# Nanobody mutations against a hemerythrin-like domain-containing protein from Rhodospirillales

Target sequence: MEWDAAYAIGQSAVDGDHQRLFQLFNQFNAAIAAGETRESANRFLRELADYSAYHFRREEGLMHAIGYPDYAKHKKMHDTFADFVRRQSDSEERDLEEVQFLQSYVEMWLCGHILVMDKWFGEWLDGRAGKSGAAEPIS

Starting nanobody, numbered sequentially along the chain: EVQLVESGGGLVQPGGSLRLSCVGSGRTSGYPTMGWYRQAPGQEPEFLARIIGFSSTDYADSVKGRFTISRDLAKSTVYLQMDYLKPEDTAVYYCNAENDPFGREAWGQGTQVTVSS

Backbone model:
């Protein structure tokens, strides 16, 4: 998955986190294509667990601090993903089919998280600025 | 690039239940948002339910508490469980998928649901 400027939500720290998540996923996919199935999956899951937890704390902290109405729904999406990653990290044996499922799951989650849920957050931020009567861009 | 096929429609008595299935082909993992719509003859299409990713769901007020959307990624399938069906639920039911902020969509051909005694 290549990063596109259209995926940005206008919060530079969050957008940087999202670019890093894309980078991790693309590195994983490249390693699988090169035949590094089991070791690549374990490495990817460790890196993903660490970086996603860091990113979720930043994003949830921001949403909570500014009173984002869909904070609870967004946090549930984060918690569901974190639980999935934790469960996958408990397994040390994976065949190709399981690795391909992991690739599909992470792709679906990245698309839903970044391209949908966080875009809605970015749009809410823009609407909040417009609702306040101030024409101040966010970012 | 994604094709959707609905199934599970049919004739059912008032108070009955049906489960609709929407099977996707192609790269369905790139379509995080899927949903169900219906259209009765002479009516505008009506949004019913949407699922984003695996667990983020929204429902129209008209079906909340009676309809449940769910997703099975391994089977590339989205379900609509419909309980306590009423004659007013008679319509063609459509599955929809969206894949990015550029508004690309895929629609199924529809499945008929008829609720009558």
């Amino acid at each position: 998955m290549e990063w596109d400027a259209a995926y940005a939500i206008g919060q530079s720290a969050v957008d940087g986190d999202h670019q890093r998540l894309f980078q991790l996923f693309n590195q994983f996919n490249a390693a699988i294509a090169a035949g590094e199935t089991r070791e690549s999956a374990n490495r990817f899951l460790r890196e993903l667990a660490d970086y996603s937890a860091y990113h979720f704390r930043r994003e949830e902290g921001l949403m909570h601090a500014i009173g984002y109405p869909d904070y609870a729904k967004h946090k549930k999406m984060h918690d569901t993903f974190a639980d999935f990653v934790r469960r996958q990290s408990d397994s040390e044996e994976r065949d190709l089919e399981e690795v391909q499922f992991l690739q599909s799951y992470v792709e679906m989650w990245l698309c839903g998280h970044i391209l949908v849920m966080d875009k809605w957050f970015g749009e809410w931020l823009d609407g909040r600025a417009g609702k306040s009567g101030a024409a101040e861009p966010i970012s | 690039e994604v094709q959707l096929v609905e199934s599970g429609g049919g004739l059912v008595q008032p108070g009955g239940s049906l489960r609709l299935s929407c099977v996707g082909s192609g790269r369905t993992s790139g379509y995080p948002t899927m949903g169900w719509y219906r259209q009765a003859p002479g009516q505008e299409p009506e949004f019913l339910a949407r699922i984003i990713g695996f667990s983020s769901t929204d429902y129209a007020d008209s079906v909340k508490g009676r309809f449940t959307i769910s997703r099975d990624l391994a089977k590339s399938t989205v379900y609509l469980q419909m309980d306590y069906l009423k004659p007013e639920d008679t319509a063609v039911y459509y599955c929809n998928a969206e894949n990015d902020p550029f508004g690309r969509e895929a629609w199924g051909q529809g499945t008929q649901v008829t609720v009558s005694s």

All structures and binding effects here are computed, and none is measured.

## Trial 1: Y31M, S55L, N99W

In the binder, CDR1 Tyr31 grazes target Met108, CDR2 Ser55 grazes target Lys76 and Thr80, and CDR3 Asn99 has no steady contact. The predicted effect of replacing all three is negative, so the starting design remains the baseline. The variant has no reliable pose, which leaves the cause open.

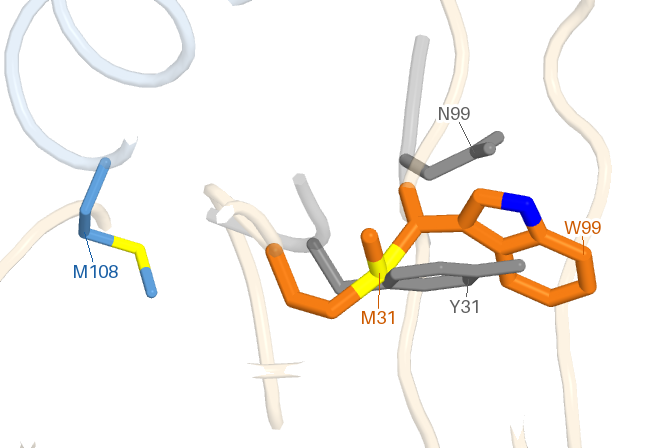
N99W and Y31M near Met108, overlaid on the earlier pose, with old side chains gray, new ones orange and target residues blue. Only one of the repeated predictions is pictured each time, with dashes for its possible hydrogen bonds; the text follows the consensus of the predictions, so the two can differ.

## Trial 2: S55D, G103R

Binder Ser55 lies at the edge of target Lys76 and Thr80, while CDR3 Gly103 makes no lasting contact. This pair is superior by the score and becomes the baseline. The pose shifts and Asp55 hydrogen-bonds to target Thr80, while Arg103 stays unengaged. A carboxylate is a good acceptor for a threonine hydroxyl, which may explain the gain, though neither mutation is tested alone.

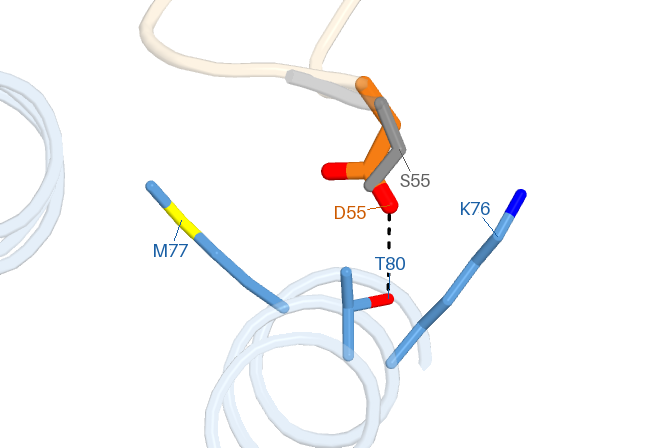
S55D beside target Lys76, Met77 and Thr80.

## Trial 3: S29D, Y31A

CDR1 Ser29 rests on target Ser104 and Met108 and hydrogen-bonds to Glu107; binder Tyr31 skims Met108. The mutations are predicted to be highly damaging and are dropped. No dependable pose emerges. Aspartate could repel target Glu107, and removing the tyrosine ring could unsettle the loop.

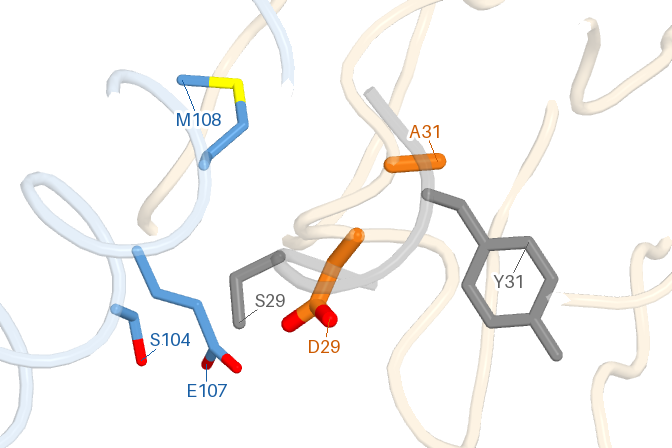
S29D and Y31A with target Ser104, Glu107 and Met108.

## Trial 4: G30R, T57E

CDR1 Gly30 brushes target Glu107, and CDR2 Thr57 brushes target Lys73. The predicted effect is positive, and both mutations join the baseline. Arg30 packs against Glu107, whereas Glu57 holds no steady contact. A long, positive side chain plausibly suits this acidic spot, but its share of the gain is unknown.

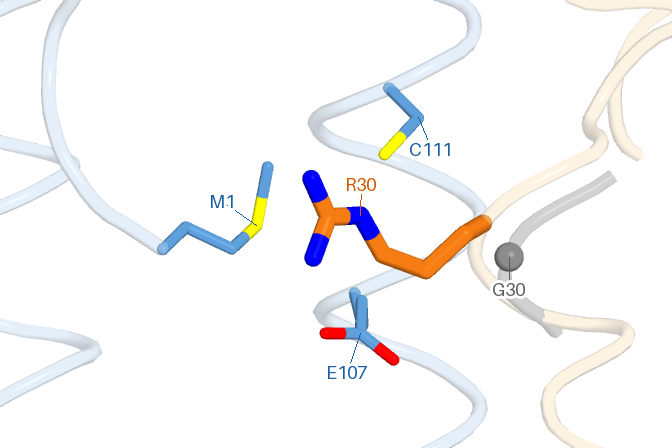
G30R near target Met1, Glu107 and Cys111.

## Trial 5: P32M, N99M

CDR1 Pro32 sits against target Cys111 and Gly112, and binder Asn99 just reaches target Leu115. The variant is far inferior by the score and is set aside. Its pose is uncertain. Compact, rigid proline may fit the helix surface at Gly112 in a way that flexible methionine cannot.

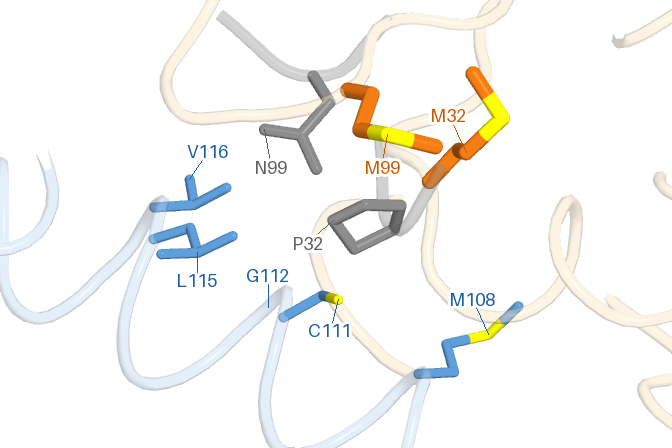
P32M and N99M overlaid on the earlier pose, with target Met108, Cys111, Gly112, Leu115 and Val116.

## Trial 6: R30K, N99F

Binder Arg30 leans on target Glu107, and binder Asn99 grazes target Leu115. These mutations are predicted to be tolerated, with no real gain, so the baseline stands. Lys30 keeps the charge and the Glu107 contact, Phe99 packs against Leu115, and binder Ser29 gains a backbone hydrogen bond with target Met108. The contacts do not explain why these additions bring no benefit.

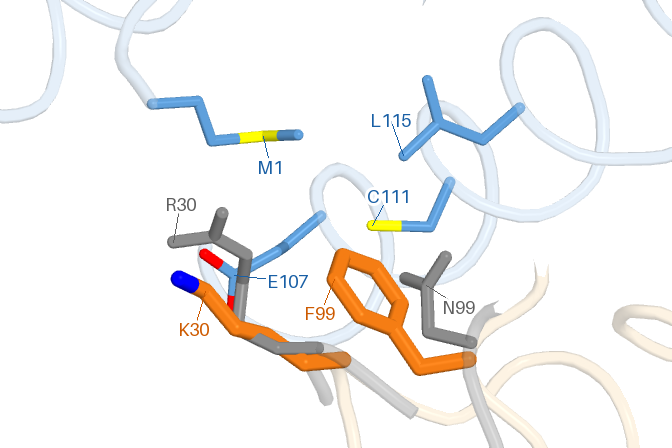
R30K and N99F with target Met1, Glu107, Cys111 and Leu115.

## Trial 7: S29M, F102I

Binder Ser29 contacts target Ser104 and hydrogen-bonds to Glu107, while CDR3 Phe102 rests on target Tyr7. The predicted effect is negative, and neither mutation is kept. Ile102 still meets Tyr7, and Met29 packs on Ser104, Glu107 and Met108. However, the hydrogen bond disappears, as does binder Arg30's packing on Glu107. Extra grease seems a poor substitute for serine's hydroxyl.

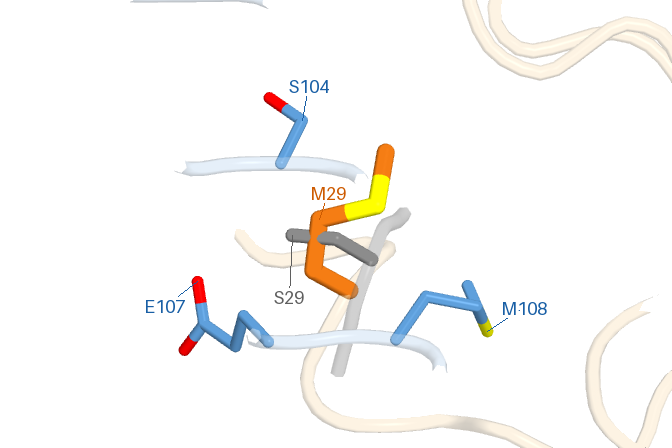
S29M against target Ser104, Glu107 and Met108.

## Trial 8: D55S, R103G

Binder Asp55 now only skims target Thr80, and binder Arg103 has no stable partner. Restoring both starting residues is predicted to be strongly damaging, so the baseline keeps Asp55 and Arg103. No reliable pose remains. The pair evidently matters more than its sparse contacts suggest, perhaps through loop shape or electrostatics.

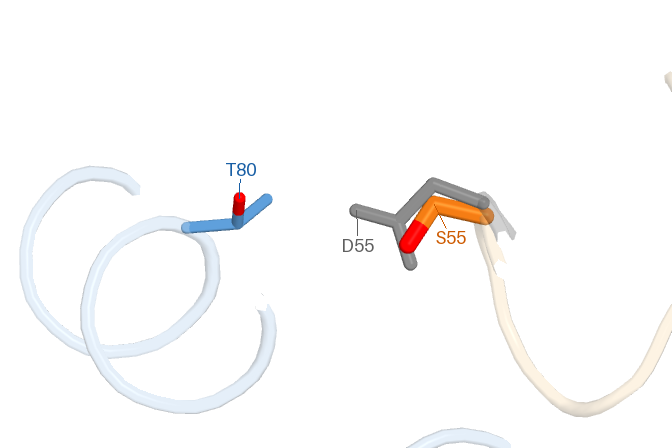
D55S near target Thr80, overlaid on the earlier pose.

## Trial 9: T28S, S29N, F54L, S56D

In CDR1, Thr28 grazes target Met108 and Ser29 hydrogen-bonds to target Glu107. In CDR2, Phe54 packs on target Tyr105 and Met108, and Ser56 brushes target Lys73 and Met117. The combination is inferior by the score and is discarded.

Ser28 still grazes Met108, and Leu54 keeps its predecessor's partners while adding target Trp109. Asn29 hydrogen-bonds to target Ser104 instead of Glu107. Asp56 forms a salt bridge with Lys73, but binder Asp58 loses its own. These exchanges may fail to repay the loss of the Glu107 bond or the aromatic ring.

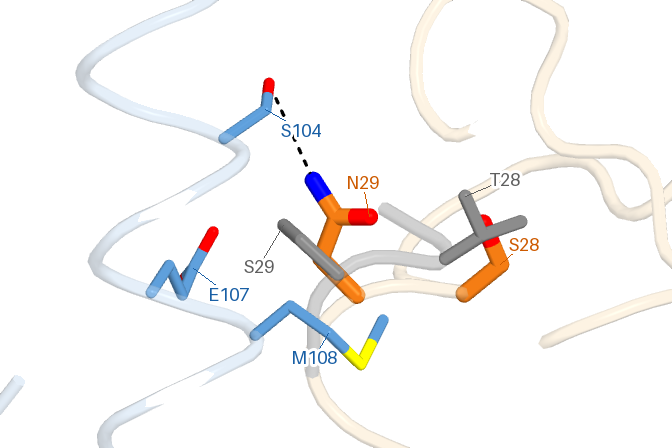
S29N and T28S with target Ser104, Glu107 and Met108.

## Trial 10: I52L, G53S, F102Y

CDR2 Ile52 nestles against target Val116, Met117 and Trp120. Binder Gly53 skims target Met108, and binder Phe102 lies on target Tyr7. The predicted effect is negative, leaving the baseline unchanged. Tyr102 retains Tyr7, and Ser53 lightly touches target Met77, Met108, Trp109 and Gly112. Leu52 trades Trp120 for Met77, so isoleucine's branching may fit better; a hydroxyl at 53 may also be unwelcome in such hydrophobic surroundings.

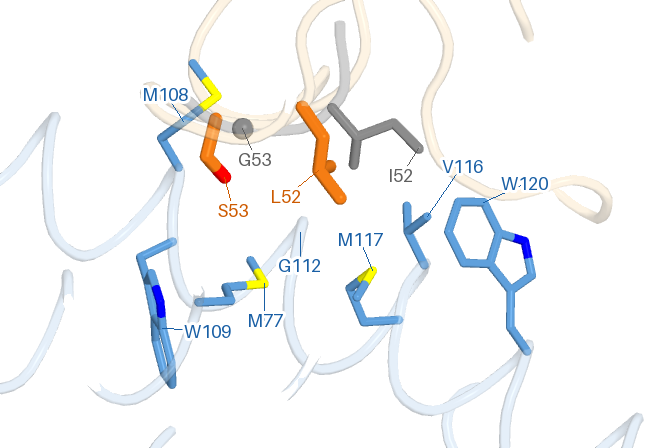
I52L and G53S among target Met77, Met108, Trp109, Gly112, Val116, Met117 and Trp120.

## Trial 11: Y31R, P32E

Binder Tyr31 has a glancing contact with target Met108, and binder Pro32 covers target Cys111 and Gly112. By the score the variant is much inferior, and it is not retained. Its placement is unreliable. Two charges beside a largely nonpolar surface could be costly, as could losing the residues that may shape CDR1.

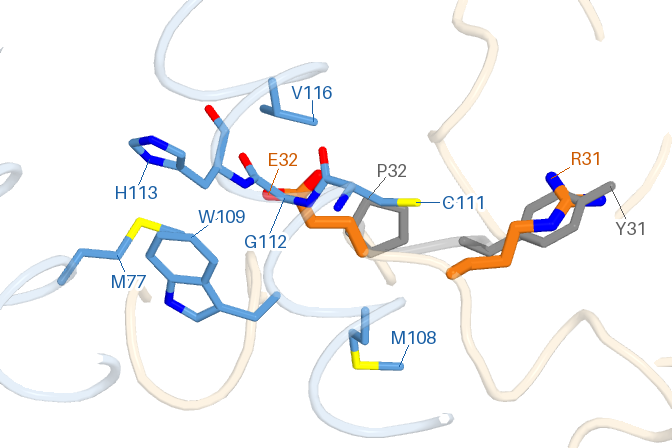
P32E and Y31R overlaid on the earlier pose, near target Met108, Cys111, Gly112 and Val116.

## Trial 12: Y31H, S56I

Binder Tyr31 grazes target Met108, while binder Ser56 grazes target Lys73 and Met117. The predicted effect is strongly negative, and the baseline holds. There is no trustworthy pose to inspect. Histidine may be an inadequate stand-in for tyrosine, or isoleucine too bulky at 56.

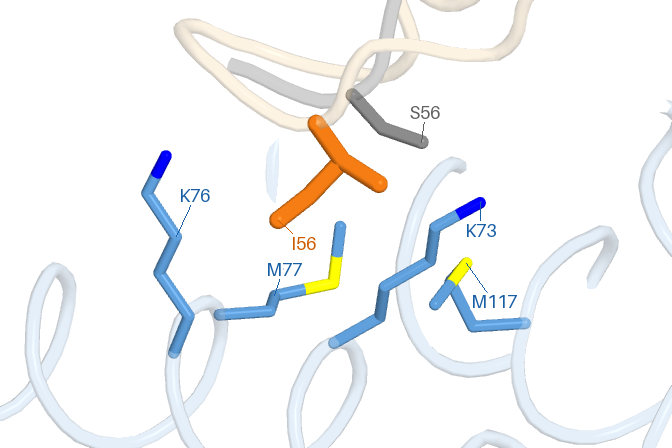
S56I near target Lys73, Lys76, Met77 and Met117.

## Trial 13: Y31S, D100F, F102G

Binder Tyr31 skims target Met108; in CDR3, Asp100 has no steady contact and Phe102 packs on target Tyr7. This set is predicted to be severely damaging and is dropped. No pose is well defined. Every variant lacking Tyr31 so far has fared badly, hinting at a structural role, although each carries other mutations.

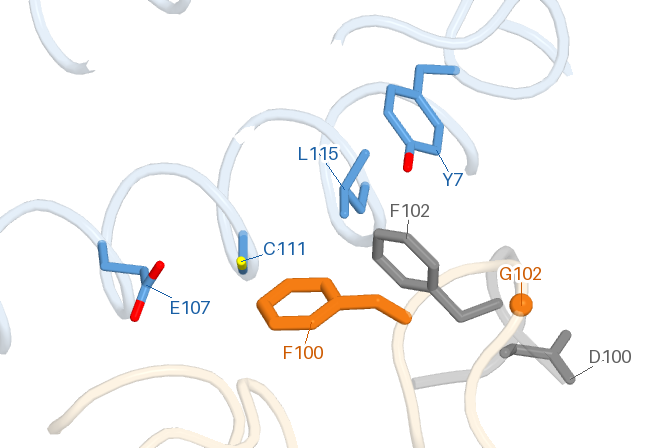
D100F and F102G overlaid on the earlier pose, with target Tyr7, Glu107, Cys111 and Leu115.

## Trial 14: R30G, G53A, F102V, R104D

Binder Arg30 packs on target Glu107, Gly53 brushes target Met108, Phe102 meets target Tyr7, and CDR3 Arg104 has no regular partner. The predicted effect is neutral, so the baseline stays. Gly30 only grazes Glu107 and Cys111, while Val102 and Asp104 hold no steady contacts. Ala53 lightly touches target Met77, Met108 and Gly112, and binder Ile52 gains packing on Gly112. Either Arg30 and Phe102 are dispensable, or a snugger CDR2 offsets their loss.

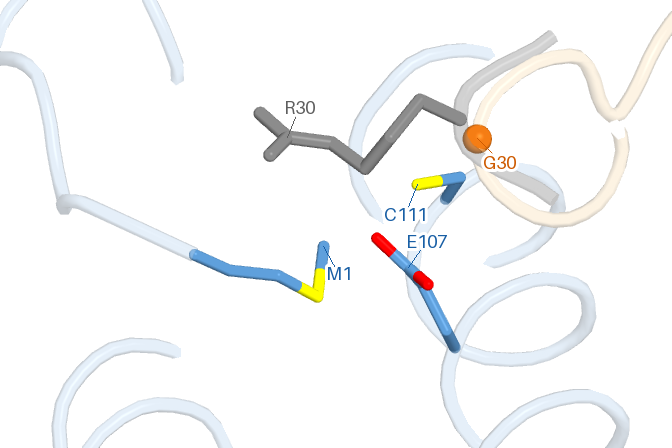
R30G beside target Met1, Glu107 and Cys111.

## Trial 15: G53A, S56T, F102G, E105D

Binder Gly53 skims target Met108, and Ser56 skims target Lys73 and Met117. In CDR3, Phe102 rests on target Tyr7 and Glu105 is unengaged. The mutations are predicted to be advantageous, and all four enter the baseline.

Thr56 packs against Lys73 and Met117, and Ala53 grazes target Met77 and Met108. Gly102 and Asp105 make no steady contact. Binder Asp58 loses its Lys73 salt bridge, and binder Pro101 its packing on target Leu115. Two added methyl groups in CDR2 may fill space well enough to outweigh these losses.

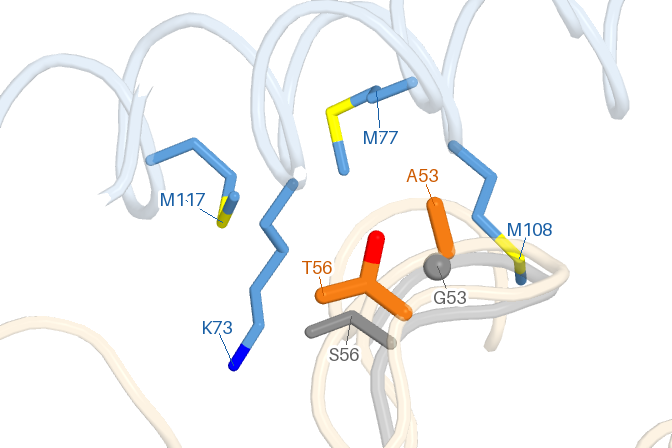
S56T and G53A with target Lys73, Met77, Met108 and Met117.

## Trial 16: Y31S, D100F

In this baseline, binder Tyr31 has no steady contact, and binder Asp100 brushes target Tyr7 and Leu115. The pair is far inferior by the score and is not carried forward. The pose shifts, with Ser31 grazing target Met108 and Phe100 packing on target Glu107 and Cys111. CDR2 gains some packing, but binder Arg27 loses its salt bridge to Glu107 and binder Ser29 its hydrogen bond. Tyr31 may hold CDR1 in place for these interactions.

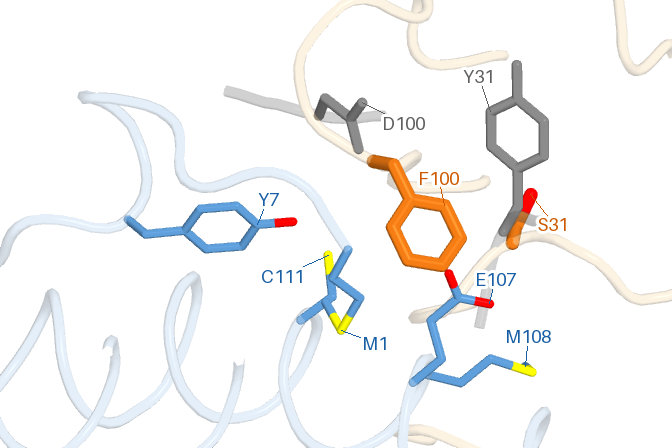
D100F and Y31S near target Tyr7, Glu107, Met108 and Cys111, with the old binder overlaid on the new pose.

## Trial 17: T28I, S29A, R30K, D100N

Binder Thr28 grazes target Met108, Ser29 hydrogen-bonds to target Glu107, Arg30 packs on target Glu107 and Cys111, and Asp100 skims target Tyr7 and Leu115. The predicted effect is strongly negative, so the baseline is retained. All four new residues touch the target only lightly. Binder Arg27 loses its Glu107 salt bridge, and framework Leu73 leaves target Phe101 and Tyr105. Removing Ser29's hydroxyl may loosen this whole side, at a cost that gains around CDR2 do not cover.

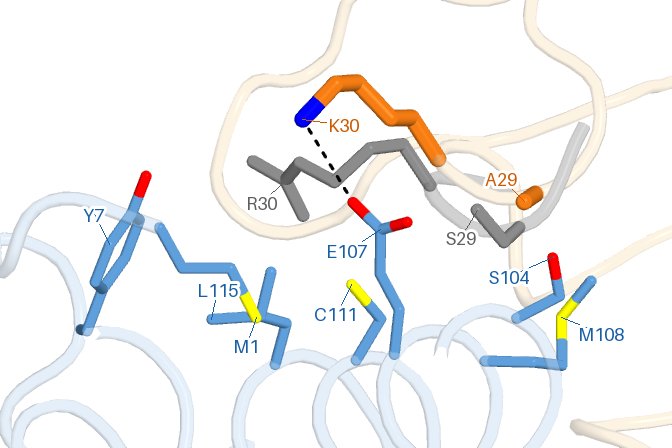
S29A and R30K near target Ser104, Glu107, Met108 and Cys111.

## Trial 18: E98K, D100F, P101F

In CDR3, Glu98 and Pro101 lack steady contacts, and Asp100 brushes target Tyr7 and Leu115. The variant is superior by the score and becomes the baseline. Binder Phe100 packs on target Leu115 and Val116, binder Phe101 packs on target Tyr7 and Leu115, and Lys98 stays unengaged. The two rings probably help by covering this hydrophobic patch. D100F also appears in Trials 13 and 16, so its setting seems to matter: here Tyr31 is intact and position 101 is aromatic.

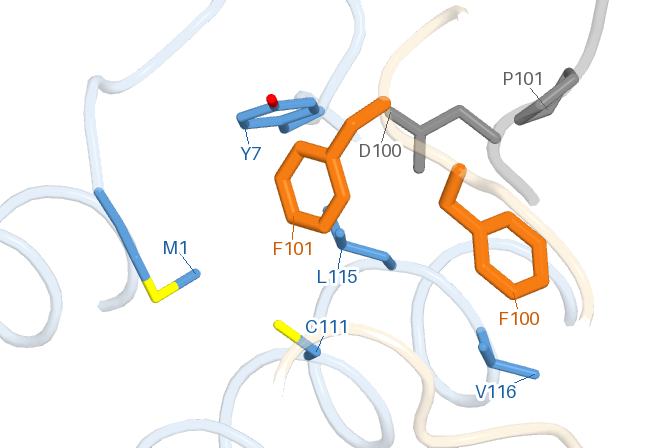
D100F and P101F with target Met1, Tyr7, Cys111, Leu115 and Val116.

## What the predictions favor

The Trial 18 design is the overall best, far superior to the start by the score, with a confidently modelled interface. It carries G30R, G53A, S55D, S56T, T57E, E98K, D100F, P101F, F102G, G103R and E105D.

Final sequence: EVQLVESGGGLVQPGGSLRLSCVGSGRTSRYPTMGWYRQAPGQEPEFLARIIAFDTEDYADSVKGRFTISRDLAKSTVYLQMDYLKPEDTAVYYCNAKNFFGRRDAWGQGTQVTVSS

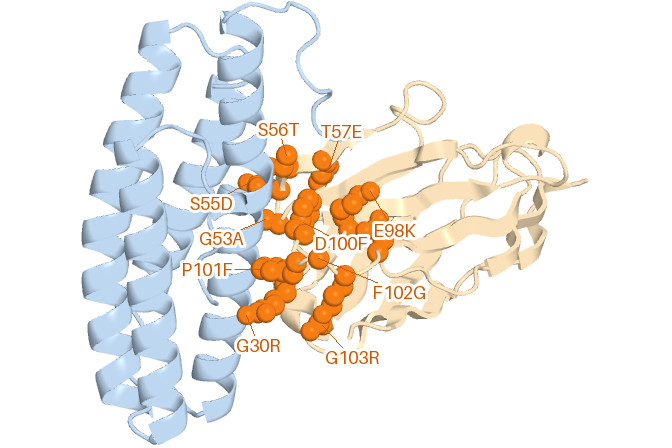
The final complex, with the target pale blue, the binder pale orange and side chains that differ from the start as orange spheres.

The predictions favor hydrophobic cover for the target's helices. Binder Ile52 meets target Val116, Met117 and Trp120, and binder Phe54 meets target Tyr105, Met108 and Trp109. Framework Arg71, Leu73 and Ala74 extend over the target's surface from Phe101 to Met108. Aromatic rings at binder positions 100 and 101 suit target Tyr7, Leu115 and Val116, while compact Pro32 fits target Cys111 and Gly112.

Polar partners complete the modelled interface. Target Glu107 takes salt bridges from binder Arg27 and Arg30 and a hydrogen bond from Ser29, though Arg30 appears replaceable. Binder Asp55, best kept together with Arg103, bonds to target Thr80, and a small threonine at 56 fits against target Lys73 and Met117.

The predictions argue against replacing binder Ser29, Tyr31 or Pro32. Every variant that does so fares worse, although none tests such a mutation alone and Tyr31 itself hardly touches the target.